The starting design was an 81-residue minibinder that laid its first two helices against a largely helical surface of its target, a lysozyme inhibitor LprI-like N-terminal domain-containing protein from Burkholderiales. Every structure and binding outcome here was computed, not measured.

The target's sequence: MSGFYRAAAMIAACVLGVSNALAQTPAASGATVPVCDHTCLHALNQQMSQLYRAELARTQGTIGERRLIHAQNLWRRYTNADCMFRLGPQRTGGPDWVTQEDSCLAAHVQRRITALQGFDDCRRHGDCPAIGPVWGGGAP

The starting binder's sequence: MTAWDRASERNRYLFELLLAILMSDPDDPEANIDDVRIFAEQIGLPTEGVSDEAKRALVERLKANADDPAVAFQLLLDVFQ

Co-folded model of the target and the binder:
């Protein structure tokens, strides 16, 4: 786990790279949206990891902590399996395989970021149950 | 220069995610067999002929070496290459 925290600096670098790609997005020119490469994917994962660690800290010492760890592990496994099902192993793929895999993973991470951001809703409204599925029940 | 130092940035990143999955609580050893297979497939290693027993043993060695990714990565390569 220690390597994930050191990669926080890489989030800033990928955000800058994403900003450059977003500056090239079709809103200004009609050009195609730049593909999220491995650097961009890495930064999305660091953003997700920061949100996940923050939620772990807020749930520390409760059953919510264990449930969140379990849910995140299942999500990671699901994400890897889903992209492997869609694309097959790299050895059998074509020249676009790495780009396609990175894009598949990035889409999953973006959706997970949204979900992790949403687990705060009950806290902002002051209505969290002491134990319960509120943050688990907000799934898409 | 280790295999880890020669690995692409993408493959090092994916391997660090694998280690995070394996070190996660609660422990799920049978699911971890699939985790290592999928990682090998993600980086283009052949997975045919690698037994579940070999993968199970690999999982335990990866966990024991999770703080040293260069050592852990070589252990994985020794199994699939």
């Amino acid at each position: 786990m220690s390597g994930f925290y050191r990669a926080a600096a890489m989030i800033a670098a990928c955000v800058l790279g994403v900003s450059n790609a977003l500056a090239q997005t079709p809103a200004a020119s009609g050009a195609t949206v730049p593909v999220c490469d491995h650097t961009c994917l890495h930064a999305l994962n660091q953003q997700m990891s920061q949100l996940y660690r923050a939620e772990l800290a807020r749930t520390q010492g409760t059953i919510g902590e264990r449930r969140l760890i379990h849910a995140q592990n299942l999500w990671r496994r699901y994400t890897n399996a889903d992209c492997m099902f869609r694309l097959g192993p790299q050895r059998t793929g074509g020249p676009d395989w790495v780009t396609q895999e990175d894009s598949c993973l990035a889409a999953h991470v973006q959706r997970r970021i949204t979900a992790l951001q949403g687990f705060d809703d009950c806290r902002r409204h002051g209505d969290c149950p002491a134990i319960g599925p509120v943050w688990g029940g907000g799934a898409p | 220069m280790t295999a880890w130092d020669r690995a692409s940035e993408r493959n090092r990143y994916l391997f660090e995610l694998l280690l995070a999955i394996l070190m996660s609580d609660p422990d799920d050893p049978e699911a971890n067999i699939d985790d290592v297979r999928i990682f090998a497939e993600q980086i283009g290693l052949p997975t045919e002929g690698v037994s579940d027993e070999a993968k199970r043993a690999l999982v335990e060695r990866l966990k024991a070496n999770a703080d040293d990714p260069a050592v852990a990565f070589q252990l994985l390569l020794d199994v699939f290459q």

From the binder's first helix, Arg10 formed a salt bridge with target Asp102, Tyr13 hydrogen-bonded to target Asn45, and Ile21 rested against target Arg76. From the second, Ala31, Asn32 and Asp35 gathered around target Arg77, while Ile38, Glu41 and Gln42 covered the area around target Asn80, Met84 and Gln90. In the following loop, Pro46 and Glu48 met target Arg91.

## Position 42, arginine

The first variant put arginine in place of Gln42, on the binder's second helix. Predicted affinity was much higher, and this became the reference, the design on which further mutations were made.

Glutamine had hydrogen-bonded to target Asn80, Gln90 and Glu101. Arginine gave up the Gln90 bond but kept the one to Asn80, lay against target Trp97 and formed a salt bridge with Glu101. Its charge and long reach probably suited this acidic and aromatic patch, outweighing a lost contact between binder Tyr13 and target Leu41.

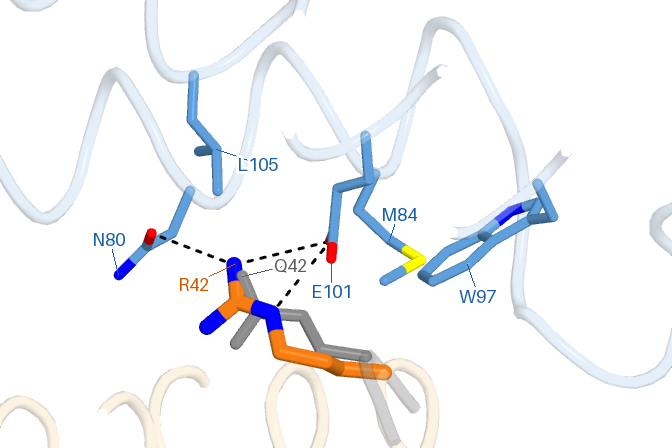
Arginine (orange) in place of binder Gln42 (gray), with target residues including Asn80, Trp97 and Glu101 in blue. In every panel, a dashed line is a polar contact in that particular model; the text goes by what most predictions agree on, which may be fewer bonds.

## Position 38, proline

Proline in place of Ile38, a turn earlier on that helix, was predicted to impair binding severely.

Isoleucine had nestled against target Asn80, Ala81 and Met84, whereas the variant could not be placed reliably on the target. Proline lacks the backbone hydrogen-bond donor that a helix relies on, so it may have distorted this whole segment.

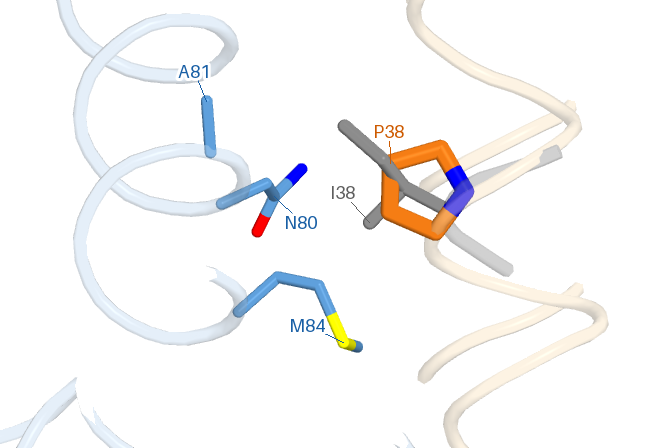
Proline in place of Ile38, overlaid on the reference pose beside target Asn80, Ala81 and Met84.

## Position 10, lysine

With lysine in place of Arg10, on the binder's first helix, the modelled interaction got far weaker.

In the reference, arginine leaned on target His38 and Val98 and formed salt bridges with Glu101 and Asp102. Lysine yielded no trustworthy complex. It preserved the charge, but perhaps could not span neighbouring acids as arginine's broad guanidinium group can.

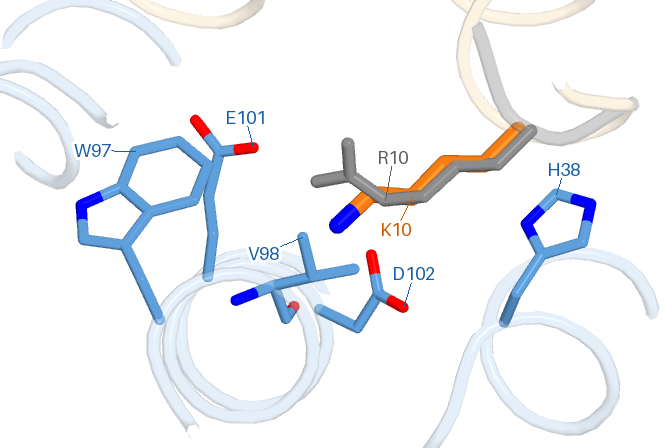
Lysine in place of Arg10, overlaid on the reference pose near target His38, Glu101 and Asp102.

## Position 24, glycine

Glycine in place of Ser24, in the loop between those binder helices, was predicted to diminish binding.

Serine had hydrogen-bonded to target Asn73, which glycine only grazed. Losing that bond, and possibly loosening the loop, could account for the decline.

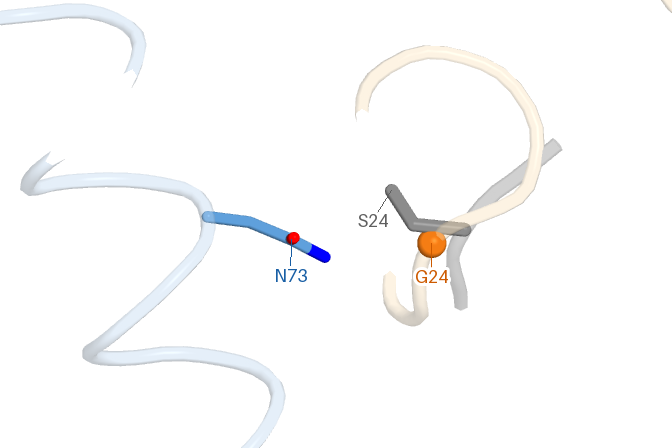
Glycine in place of Ser24, beside target Asn73.

## Position 17, phenylalanine

Next came phenylalanine in place of Leu17, on the binder's first helix, and predicted affinity was much lower.

Leucine had only brushed target Asn45 and Arg76. Light contact need not mean spare room, however. The variant had no dependable binding pose, and its rigid ring may have been too bulky to fit.

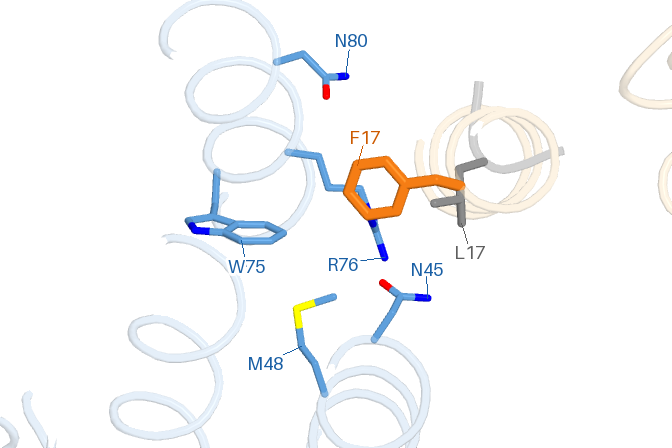
Phenylalanine in place of Leu17, near target Asn45, Trp75 and Arg76.

## Position 41, phenylalanine

A variant with phenylalanine in place of Glu41, on the binder's second helix, was far inferior by the score.

Glutamate had lain against target Met84 and Pro89, with a backbone-to-backbone hydrogen bond to Gln90. With phenylalanine, the binder's placement became uncertain. Although methionine and proline are nonpolar, a ring may have prevented the backbones from approaching closely.

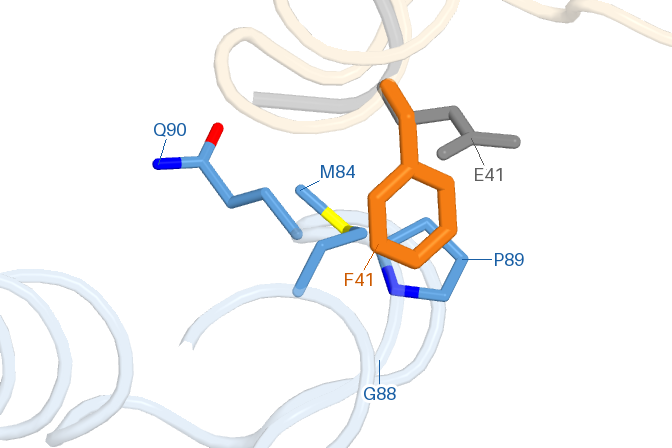
Phenylalanine in place of Glu41, overlaid on the reference pose near target Met84, Pro89 and Gln90.

## Position 42, tyrosine

Tyrosine in place of the binder's Arg42 was predicted to diminish binding sharply.

No convincing arrangement of the complex emerged. Tyrosine could in principle stack on target Trp97, but it cannot form arginine's salt bridge with Glu101, and its stiffer shape may also have fitted poorly.

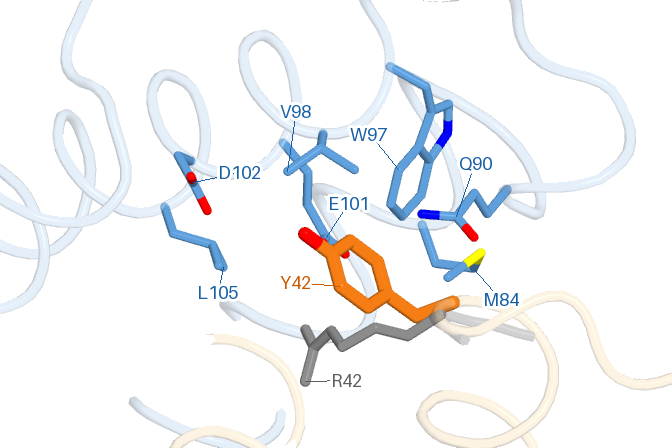
Tyrosine in place of Arg42, overlaid on the reference pose near target Trp97 and Glu101.

## Position 35, tryptophan

With tryptophan in place of Asp35, on the binder's second helix, predicted affinity was far lower.

Aspartate had sat against target Arg77 in a salt bridge. The variant found no reliable seat on the target, plausibly because a large neutral ring had replaced a small, complementary charge.

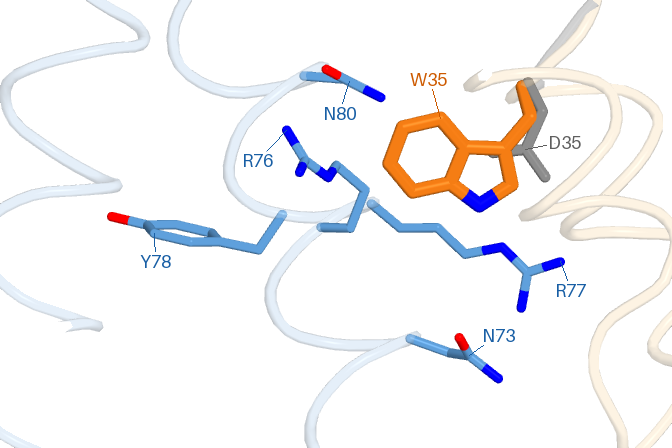
Tryptophan in place of Asp35, overlaid on the reference pose near target Arg76, Arg77 and Asn80.

## Position 21, leucine

Leucine in place of Ile21, on the binder's first helix, was predicted to improve binding. It was carried forward with Arg42 as the new reference.

Isoleucine had touched target Arg76 and Arg77, and leucine kept those contacts while reaching Asn73 too. These side chains are the same size, but leucine branches farther from the backbone, which probably matched this stretch of target helix more closely.

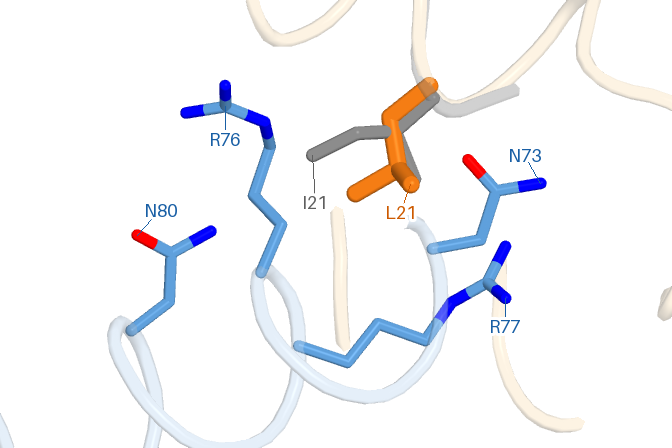
Leucine in place of Ile21, with target Asn73, Arg76 and Arg77.

## Position 41, leucine

Leucine in place of the binder's Glu41 left predicted affinity about the same, and the reference kept glutamate.

The contacts with target Met84 and Pro89 survived, as did the backbone bond to Gln90. This suggested that shape and backbone placement mattered more here than charge, with leucine fitting where phenylalanine apparently had not.

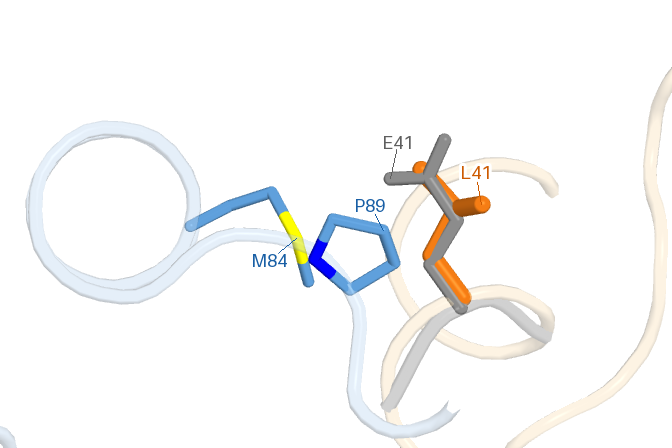
Leucine in place of Glu41, beside target Met84 and Pro89.

## Position 35, leucine

The modelled interaction got much weaker with leucine in place of the binder's Asp35.

Its position on the target could not be established. Leucine is much smaller than tryptophan, so bulk alone seemed an unlikely explanation for both results. What the mutations shared was removal of the charge that paired with target Arg77.

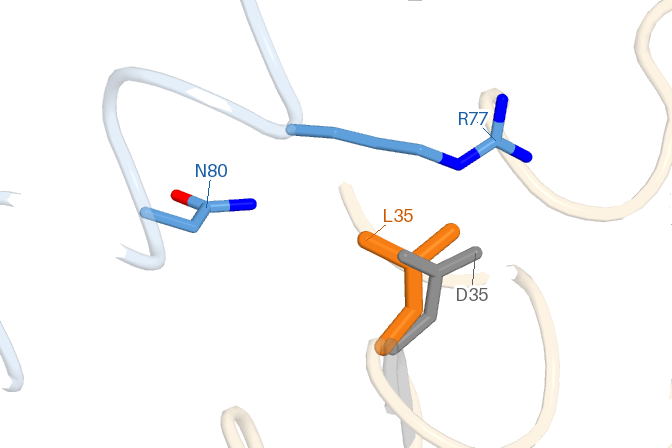
Leucine in place of Asp35, overlaid on the reference pose beside target Arg77 and Asn80.

## Position 38, valine

Valine in place of the binder's Ile38 was inferior to the reference by the score.

Shorter by one carbon, valine lost touch with target Ala81 and only skimmed Asn80 and Met84. It probably left part of this patch unfilled.

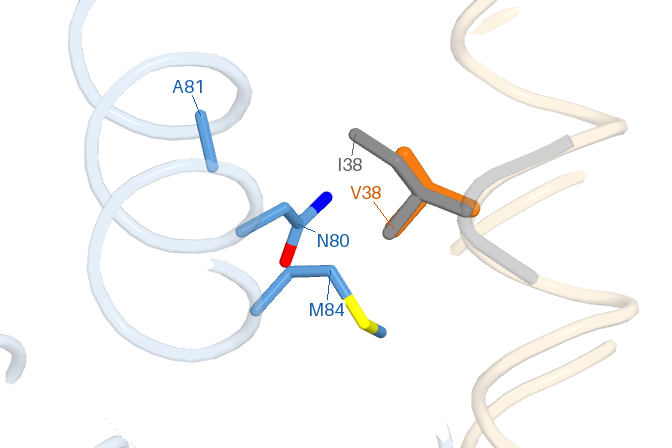
Valine in place of Ile38, with target Asn80, Ala81 and Met84.

## Position 10, glutamate

Glutamate in place of the binder's Arg10 was predicted to impair binding greatly.

There was no credible pose to inspect, but repulsion was a likely cause. The mutation put a negative charge where arginine had paired with target Glu101 and Asp102.

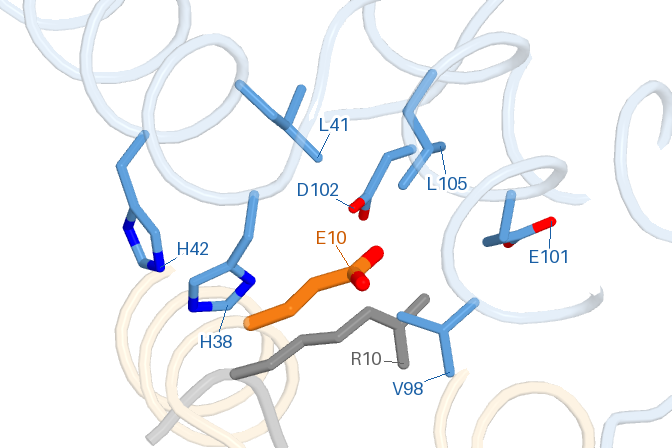
Glutamate in place of Arg10, near target His38, Glu101 and Asp102.

## Position 10, lysine revisited

Lysine in place of Arg10 came up again, now in the binder carrying Leu21. Predicted affinity was once more far lower.

The complex was again uncertain. The repeat supported the idea that positive charge alone could not reproduce arginine's fit across target Glu101 and Asp102.

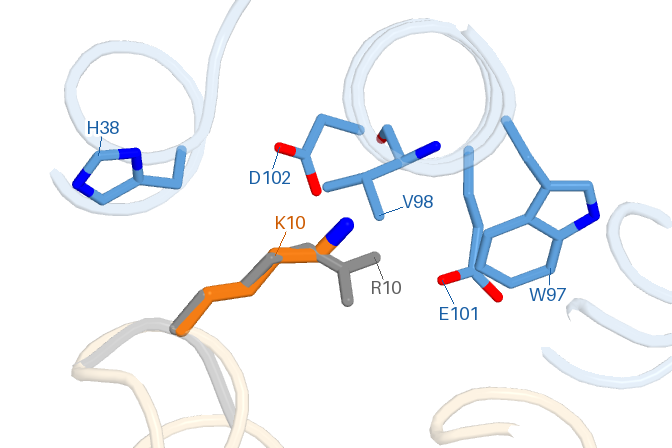
Lysine in place of Arg10, overlaid on the reference pose near target Val98, Glu101 and Asp102.

## Position 26, valine

With valine in place of Pro26, in the binder's loop, the modelled interaction was essentially unchanged in strength, so proline stayed.

Proline had scarcely reached target His70. Valine settled against His70, Asn73, Leu74 and Arg77 and made a backbone hydrogen bond to Arg77, while binder Asp25 gained a bond to target His70. However, binder Ser24 traded its hydrogen bond to target Asn73 for simple contact, and binder Leu21 and Asp35 lost packing against target Arg76 and Arg77, respectively. The gains and losses apparently cancelled.

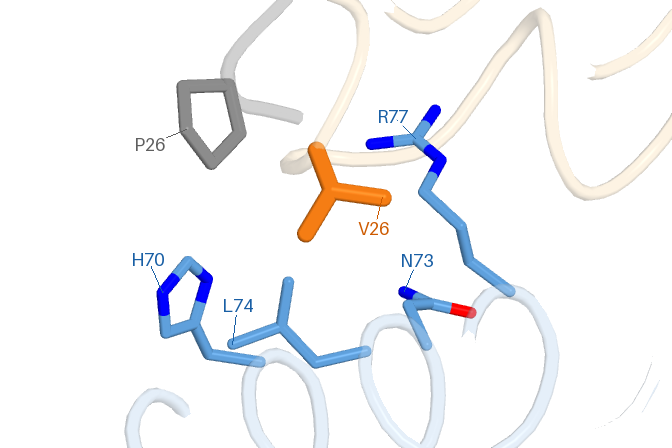
Valine in place of Pro26, with the earlier binder overlaid on the new pose near target His70, Asn73, Leu74 and Arg77.

## Position 17, valine

Valine in place of the binder's Leu17 was predicted to diminish binding.

Valine actually rested against target Arg76, which leucine had only brushed, so the contacts did not explain the result. Its lower tendency to form helices was one possible cause.

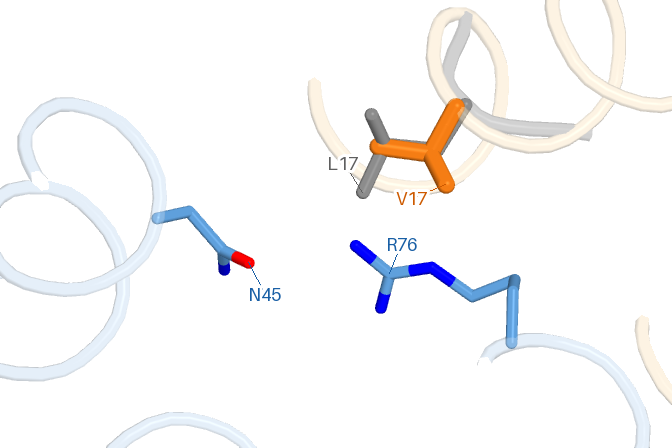
Valine in place of Leu17, with target Asn45 and Arg76.

## Position 38, glutamine

Predicted affinity was lower with glutamine in place of the binder's Ile38.

Glutamine touched target Ala81 and hydrogen-bonded to its backbone, but lost isoleucine's contacts with Asn80 and Met84. Binder Arg42 picked those up, shifting its own hydrogen bond to the Asn80 backbone, and binder Asp35 lost packing against target Arg77. The new polar bond seemingly did not repay the loss of isoleucine's nonpolar fit.

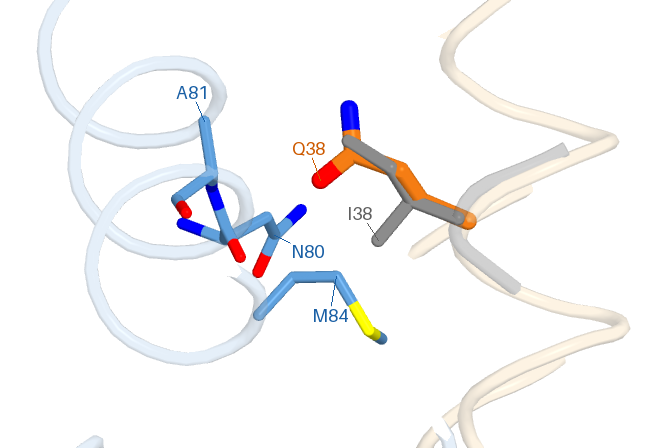
Glutamine in place of Ile38, with target Asn80, Ala81 and Met84.

## Position 42, lysine

Lysine in place of the binder's Arg42 made the modelled interaction far weaker.

Yet lysine retained the hydrogen bond to target Asn80, the contact with Trp97 and the salt bridge with Glu101, leaving so large a drop unexplained by the contacts. Arginine's flat guanidinium may have suited the tryptophan and the acid better than lysine's compact tip.

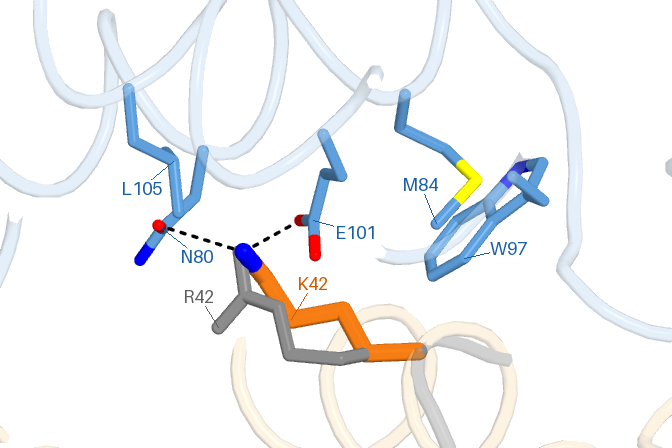
Lysine in place of Arg42, with target Asn80, Trp97 and Glu101.

## The resulting design

The best design carried arginine in place of Gln42 and leucine in place of Ile21. Its predicted affinity was much higher than the starting binder's, and its interface was modelled with confidence.

Its sequence: MTAWDRASERNRYLFELLLALLMSDPDDPEANIDDVRIFAERIGLPTEGVSDEAKRALVERLKANADDPAVAFQLLLDVFQ

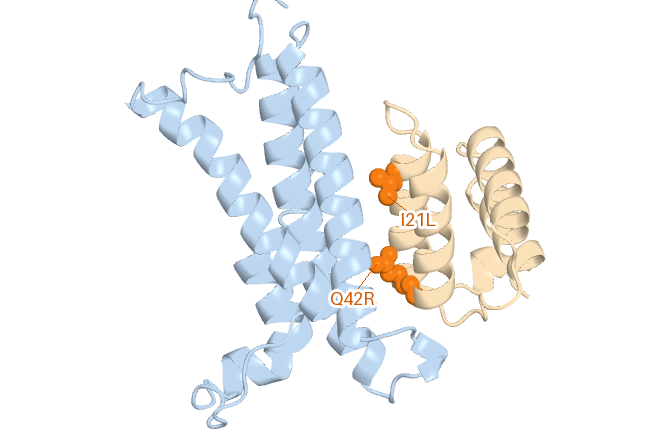
The whole final complex, with the target pale blue, the binder pale orange and the changed side chains, Leu21 and Arg42, as orange spheres.

So what did this target want from a binder? The predictions favored arginine at binder positions 10 and 42, facing the acidic patch around target Glu101, and aspartate at 35, opposite target Arg77. They also favored well-fitted nonpolar side chains: isoleucine at 38 against target Ala81 and Met84, leucine at 21 along target Asn73, Arg76 and Arg77, and leucine at 17. Serine, with its hydrogen bond, was preferred to glycine at 24, while leucine at 41 and valine at 26 were tolerated without benefit.

The predictions argued against removing or reversing the paired charges, treating lysine as equivalent to arginine, placing aromatic rings at 17, 35, 41 or 42, and putting proline, a shorter side chain or a polar one at 38.